The starting design is a nanobody set against the BRCT domain of DNA ligase from Dehalococcoides mccartyi. All structures and binding outcomes here are computed predictions, not laboratory measurements.

Target sequence: NKNMPFSGMEFVVTGKLESFSREEAQEKIRSLGGTAKDNVTKATNYLVVGADAGSKLTKARSMGVKELSEREFINMLEQS

Starting nanobody: EVQLVESGGGLVQAGGSLRLSCVASGITLIDDVMAWYRQPPGNERDWVATIGRGITSYADSVKGRFTVSRDNAKNTLYLQMNSLEPEDTATYYCWDFLNGIWGQGTLVTVSS

Predicted structure:
Amino acid sequence: NKNMPFSGMEFVVTGKLESFSREEAQEKIRSLGGTAKDNVTKATNYLVVGADAGSKLTKARSMGVKELSEREFINMLEQS
Amino acid sequence: EVQLVESGGGLVQAGGSLRLSCVASGITLIDDVMAWYRQPPGNERDWVATIGRGITSYADSVKGRFTVSRDNAKNTLYLQMNSLEPEDTATYYCWDFLNGIWGQGTLVTVSS
Repeated sequence: NKNMPFSGMEFVVTGKLESFSREEAQEKIRSLGGTAKDNVTKATNYLVVGADAGSKLTKARSMGVKELSEREFINMLEQS
Repeated sequence: EVQLVESGGGLVQAGGSLRLSCVASGITLIDDVMAWYRQPPGNERDWVATIGRGITSYADSVKGRFTVSRDNAKNTLYLQMNSLEPEDTATYYCWDFLNGIWGQGTLVTVSS
């Protein structure tokens, strides 16, 4: 309850991340109160973009979904 | 230089209101995931509220009393605090998740 800063936020992780497996990234999002989904929709708040992102990135751009680089995602996960 | 500077803290009576500001320089806050945290005297820093693109969320202890917002033209994050209680006494900090930076904090003291 105390550390749920991503409550109400939906993320999709696409492509290959250097620092995390897909599952690890999804677990980190959930630990901070966020929802990790497999598919991009208009409800998606953020797309975390790794290498070779493919069709999910194309779909996210067509919907205007905010893209996060892996570095920005890492910054989001680091709290004091 | 990238900075977040909080202001608007002070002494207020229980039941009163304050509006805190967090002004950013060196970065643009549009669409950043930002939060307010607070550190009560002698305690750990606790999450208060988050604002992202099109979404806000609040800790249970402040829900219905506090509202986070931002003004893109002024590059400023706000926390409107209503119905203040002595338990809200703390130093309030803003935090930018995307850039990984804290402000210096502003003290709020709520007297009974």

Numbering runs sequentially along each chain, not by an antibody scheme. Residues belong to the binder unless marked as the target's.

V33, T50 and F97 cover a hydrophobic patch made of target P5, F6, M9, Y46 and M76. Around them, W47 rests on target M4 and P5, I55 on target G8 and M9, and L98 on target L68 and M76. In CDR2, T50, R53 and S57 hydrogen bond to the target backbone, while framework Y37 and W102 reach target Q79 and S80.

## Variant 1: positions 33 and 99

The mutations are V to L at position 33, which touches target Y46 and M76, and N to R at position 99, which grazes target N75. With both in place, predicted binding rises, and they are carried forward.

L33 adds target F6 and M9 to its contacts, while R99 stays peripheral and L98 loses target M76. Leucine probably fills the patch better, although neither mutation is tested alone.

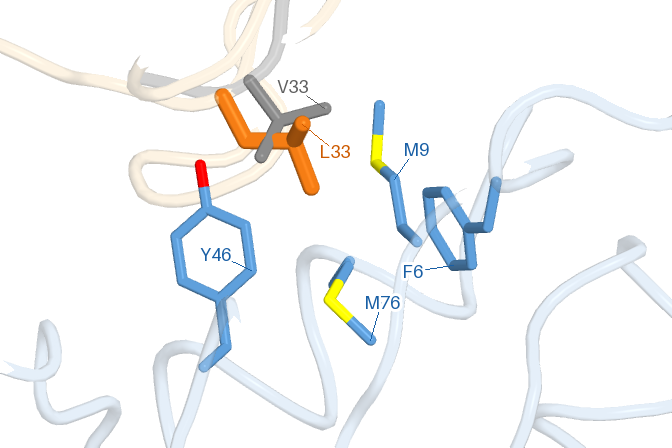
V to L at position 33, with the old side chain gray, the new one orange, and target F6, M9, Y46 and M76 blue. In every panel, a dashed line is a polar contact in that particular model; some don't hold up in repeat predictions, and the text doesn't count them.

## Variant 2: positions 33 and 97

L to F at position 33 comes with F to L at position 97. Both old residues touch target F6 and M76. The model estimates that the swap diminishes binding.

F33 retains only target M9 and Y46, L97 loses target P5 and a backbone hydrogen bond to target M76, and R53 loses its hydrogen bonds. A ring at 33 may push CDR2 out of position.

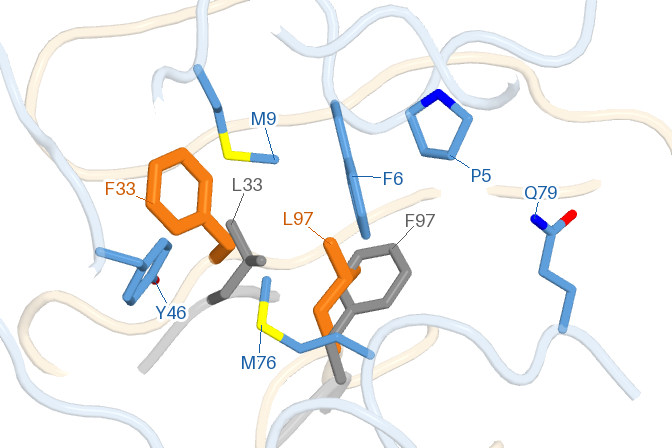
L to F at position 33 and F to L at position 97, with target F6, M9, Y46 and M76.

## Variant 3: positions 57 and 98

S to E at position 57, beside target S7, joins L to I at position 98, which now touches target L68 and E72. Per the model, binding moves downward from the best design so far.

E57 gains a hydrogen bond to target N3, but I98 loses target L68 and F97 loses target P5. The lost packing may outweigh the new bond.

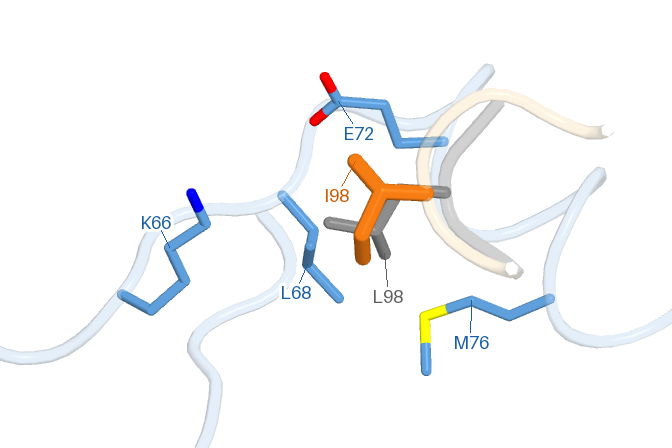
L to I at position 98, with target K66, L68, E72 and M76.

## Variant 4: positions 30 and 52

I to E at position 30 and G to D at position 52 replace residues in light contact, the first with target K66 and the second with target M9 and Y46. With these in place, predicted binding falls.

E30 finds no stable partner. D52 hydrogen bonds to target Y46, but L33 loses target F6 and Y46, suggesting that a side chain at 52 disturbs its neighbour's fit.

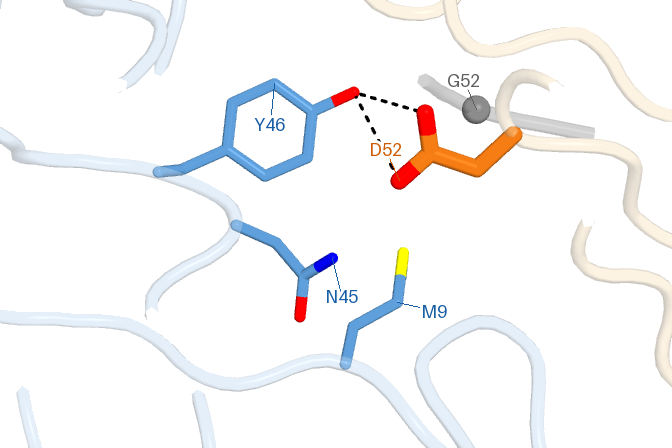
G to D at position 52, with target M9, N45 and Y46.

## Variant 5: positions 33 and 50

L to Q at position 33, on the hydrophobic patch, accompanies T to S at position 50. T50 touches target P5 and M9 and hydrogen bonds to that proline's backbone. The model estimates that the pair greatly diminishes binding.

No reliable bound structure emerges. Both changes reduce nonpolar surface over the patch, so either could be responsible.

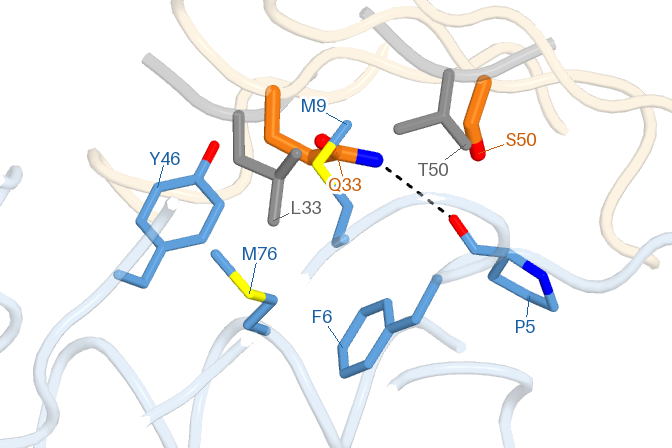
L to Q at position 33 and T to S at position 50, with target P5, F6, M9 and Y46.

## Variant 6: position 50

T to N at position 50 alone alters the residue lying against target P5 and M9. Per the model, binding moves sharply downward.

The nanobody cannot be placed with confidence. Asparagine can also hydrogen bond, so threonine's short, branched shape probably matters.

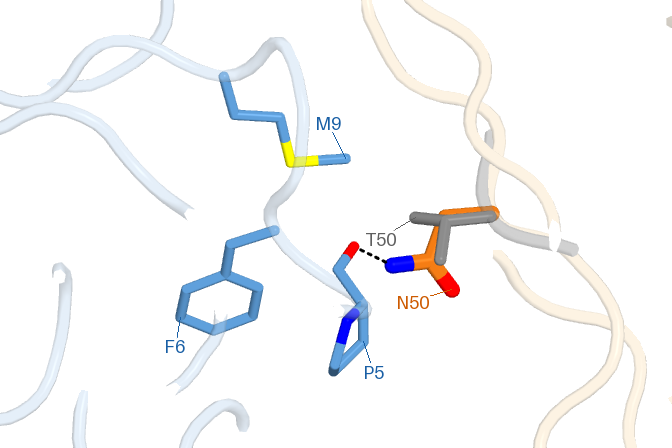
T to N at position 50, with target P5, F6 and M9.

## Variant 7: position 52

G to P at position 52 replaces the glycine that brushes target M9 and Y46. With proline in place, predicted binding falls.

P52 only skims target Y46, while L33 loses target F6 and T50 loses target M9. Proline's bulk or rigidity may unsettle the nearby packing.

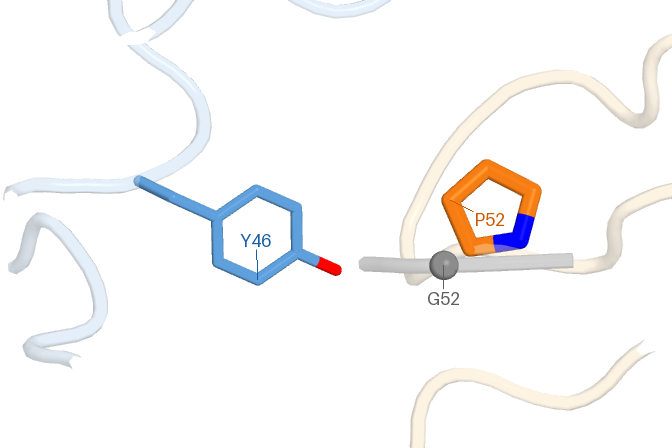
G to P at position 52, beside target Y46.

## Variant 8: positions 52 and 97

G to N at position 52, near target M9 and Y46, is paired with F to W at position 97, which sits on target P5, F6 and M76. The model estimates much weaker binding.

There is no dependable structure to inspect. Both residues grow, so crowding is plausible.

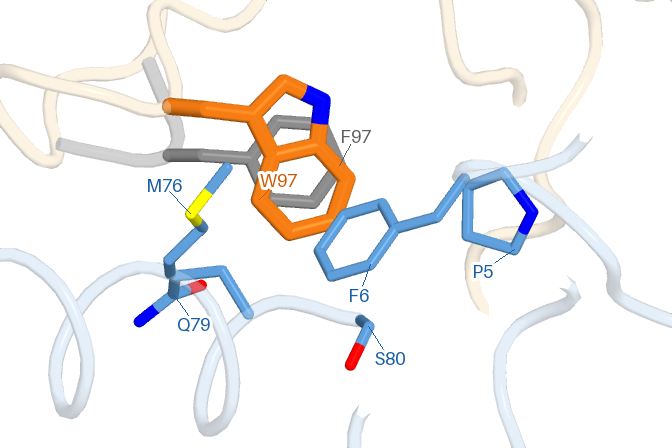
F to W at position 97, with target P5, F6, M76 and Q79.

## Variant 9: positions 57 and 98

The mutations are S to A at position 57, against target S7, and L to Q at position 98, against target L68 and E72. Modelled binding moves neither clearly up nor down, and neither mutation is kept.

A57 makes only faint contacts. Q98 keeps target L68 and a backbone hydrogen bond to target N75. Elsewhere, D32 gains a salt bridge to target K66 and F97 loses target P5, so gains and losses may cancel.

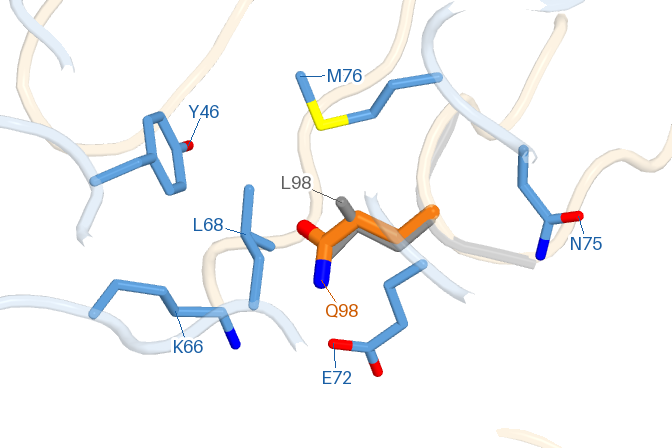
L to Q at position 98, with target K66, L68, E72 and N75.

## Variant 10: positions 33 and 50

L to I at position 33 and T to L at position 50 change two residues that share target M9. With both in place, predicted binding falls steeply.

The binder's placement is uncertain. Leucine cannot supply threonine's side-chain hydrogen bond to target P5, and isoleucine's earlier branch may also fit poorly.

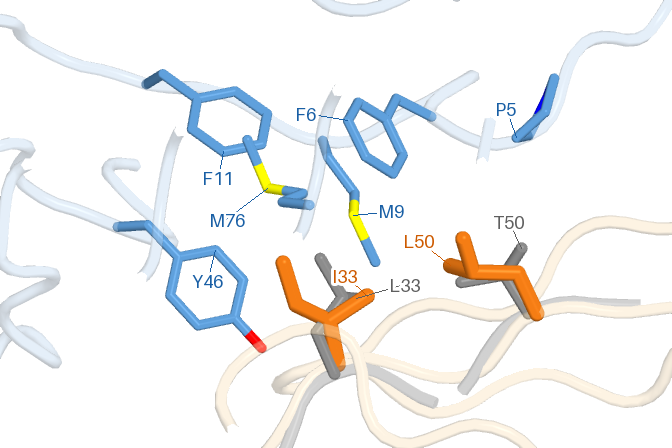
L to I at position 33 and T to L at position 50, with target P5, F6, M9 and Y46.

## Variant 11: positions 55 and 100

I to F at position 55, which rests on target G8 and M9, comes with G to D at position 100, at the edge of target N75. The model estimates that binding is greatly diminished.

It gives no trustworthy contacts to explain this. The larger ring or the added negative charge could each be at fault.

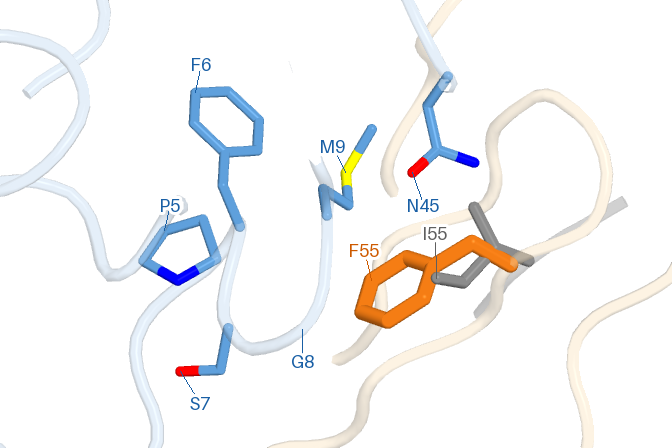
I to F at position 55, with target S7, G8, M9 and N45.

## Variant 12: positions 30 and 55

I to K at position 30, which grazes target K66, joins I to V at position 55, on target G8 and M9. Per the model, binding stays about level with the best design so far, which is retained.

K30 has no lasting contact, and V55 keeps target M9 but loses target G8. The contacts given up seem to contribute little.

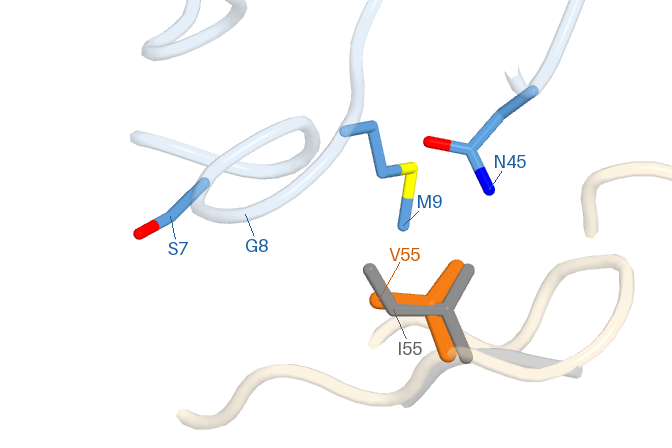
I to V at position 55, with target G8, M9 and N45.

## Variant 13: positions 33 and 52

L to T at position 33 replaces the leucine spanning target F6, M9, Y46 and M76, and G to Y at position 52 replaces the glycine near target M9 and Y46. With these in place, predicted binding falls a long way.

T33 hydrogen bonds to target Y46 but loses target F6 and M76. Y52 lies against target M9, N45 and Y46, while R53 loses its bond to target Y46. The new contacts apparently cannot replace the old.

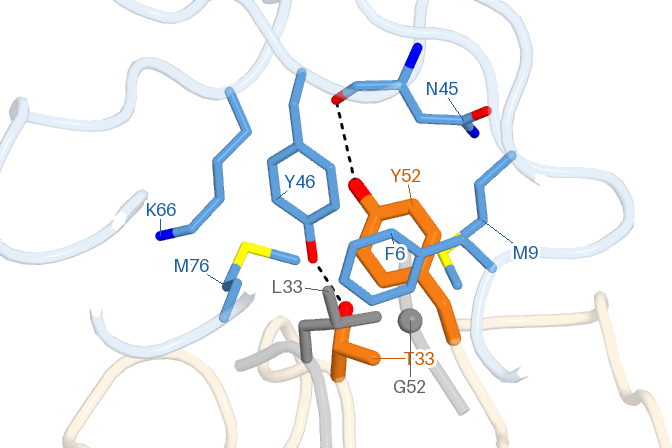
L to T at position 33 and G to Y at position 52, with target M9, N45, Y46 and M76.

## Variant 14: positions 97 and 99

F to Q at position 97, on target P5, F6 and M76, accompanies R to S at position 99, which scarcely meets target N75. The model estimates a large loss of binding.

No bound arrangement is convincing. A polar amide on the hydrophobic patch seems the likelier cause, though the two mutations are not separated.

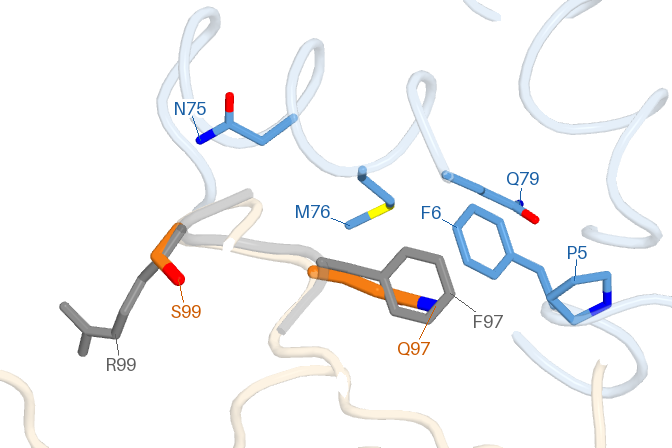
F to Q at position 97 and R to S at position 99, with target P5, F6, N75 and M76.

## Variant 15: position 98

L to E at position 98 replaces the leucine touching target L68 and E72. Per the model, binding moves upward, and E98 joins L33 and R99 in the best design so far.

E98 forms a salt bridge with target K66 while keeping target L68 and the backbone bond to target N75. D31, D32 and R53 also engage that lysine. These gains probably outweigh repulsion from nearby target E72.

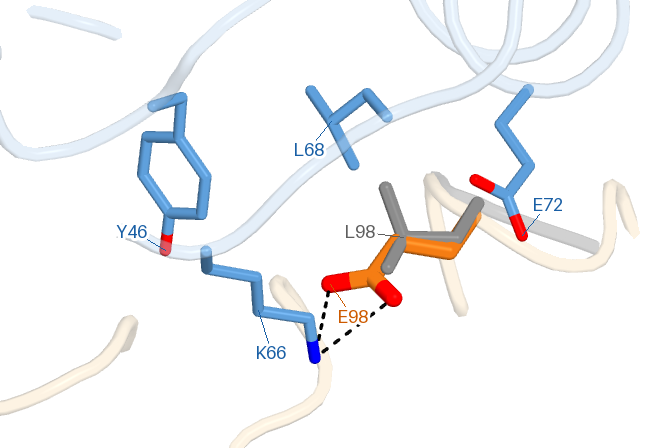
L to E at position 98, with target Y46, K66, L68 and E72.

## Variant 16: positions 33 and 53

L to I at position 33, on the patch, is paired with R to Y at position 53. R53 hydrogen bonds to target Y46 and G64 and touches target K66. With both mutations in place, predicted binding falls sharply.

I33 loses target F6 and M9, Y53 loses the bond to target G64, and D32 loses its salt bridge. Poorer filling and fewer polar links may both contribute.

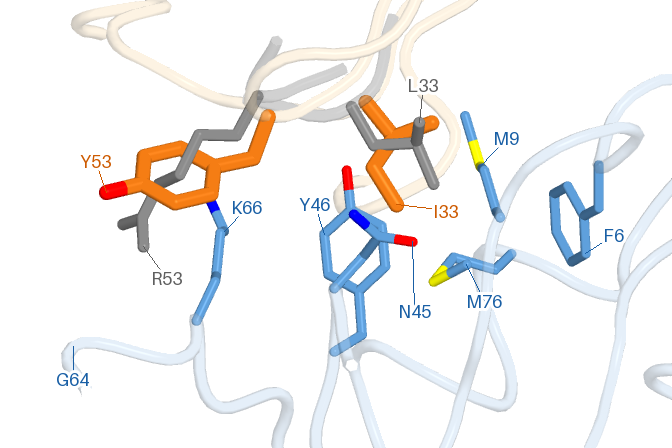
L to I at position 33 and R to Y at position 53, with target M9, Y46, G64 and K66.

## Variant 17: positions 50 and 97

T to F at position 50 removes the hydroxyl bonded to target P5, and F to Y at position 97 adds one to the ring on target F6 and M76. The model estimates far weaker binding.

The complex is too uncertain to read. The loss fits the other replacements of T50, so tyrosine's own effect is unknown.

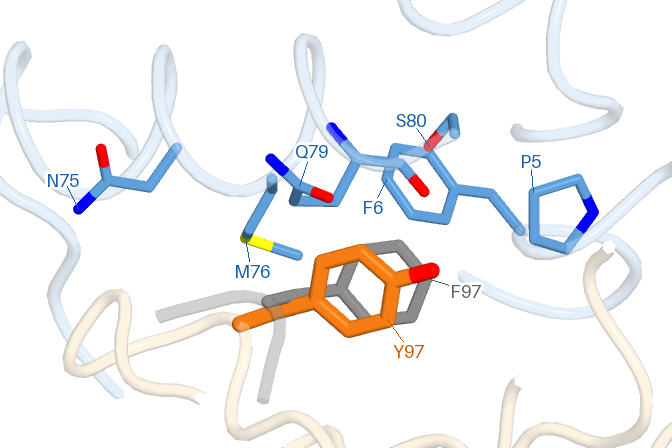
F to Y at position 97, with target P5, F6, M76 and Q79.

## Variant 18: positions 97 and 100

F to M at position 97, on target F6 and M76, comes with G to R at position 100, which brushes target N75. Per the model, binding moves upward, and both are kept.

M97 holds those contacts and restores target P5 and the backbone bond to target M76. R100 lies along target N75 and forms a salt bridge with target E78. D32 loses its salt bridge and L33 loses target F6, but flexible hydrophobic packing, the new charge pair or both apparently more than compensate.

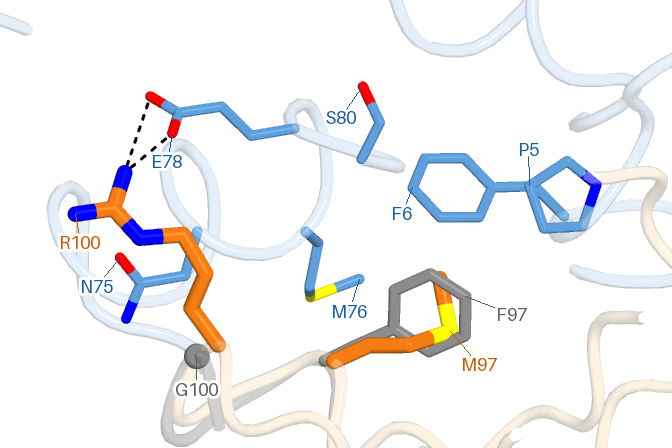
F to M at position 97 and G to R at position 100, with target P5, F6, M76 and E78.

## The best design and what the target favors

Variant 18 is the best overall and is predicted to bind far better than the start. It carries L33, M97, E98, R99 and R100.

Final nanobody: EVQLVESGGGLVQAGGSLRLSCVASGITLIDDLMAWYRQPPGNERDWVATIGRGITSYADSVKGRFTVSRDNAKNTLYLQMNSLEPEDTATYYCWDMERRIWGQGTLVTVSS

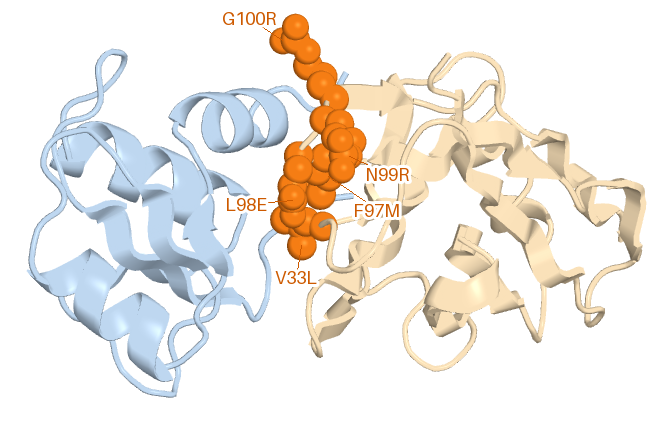
The whole final complex, with the target pale blue, the binder pale orange and side chains that differ from the start as orange spheres.

The predictions favor well-fitted hydrophobic side chains over target P5, F6, M9, Y46 and M76. The best design uses leucine at 33 and methionine at 97, though neither position is varied alone. Beside them, single mutations support keeping threonine at 50, for its hydrogen bond and compact shape, and glycine at 52.

Around this patch, the predictions favor complementary charge: glutamate at 98 facing target K66 and, less certainly, arginine at 100 facing target E78. W47 and the hydrogen bonds of R53 persist from the starting design. Positions 30 and 57 appear more tolerant, and 55 accepts isoleucine or valine.

The predictions argue against replacing T50 or adding a side chain at 52. Variants with polar residues at 33 or 97, isoleucine or phenylalanine at 33, or bulkier rings at 55 or 97 also fare poorly, always alongside another mutation. Extra hydrogen bonds at the edge are not expected to make up for a disturbed hydrophobic centre.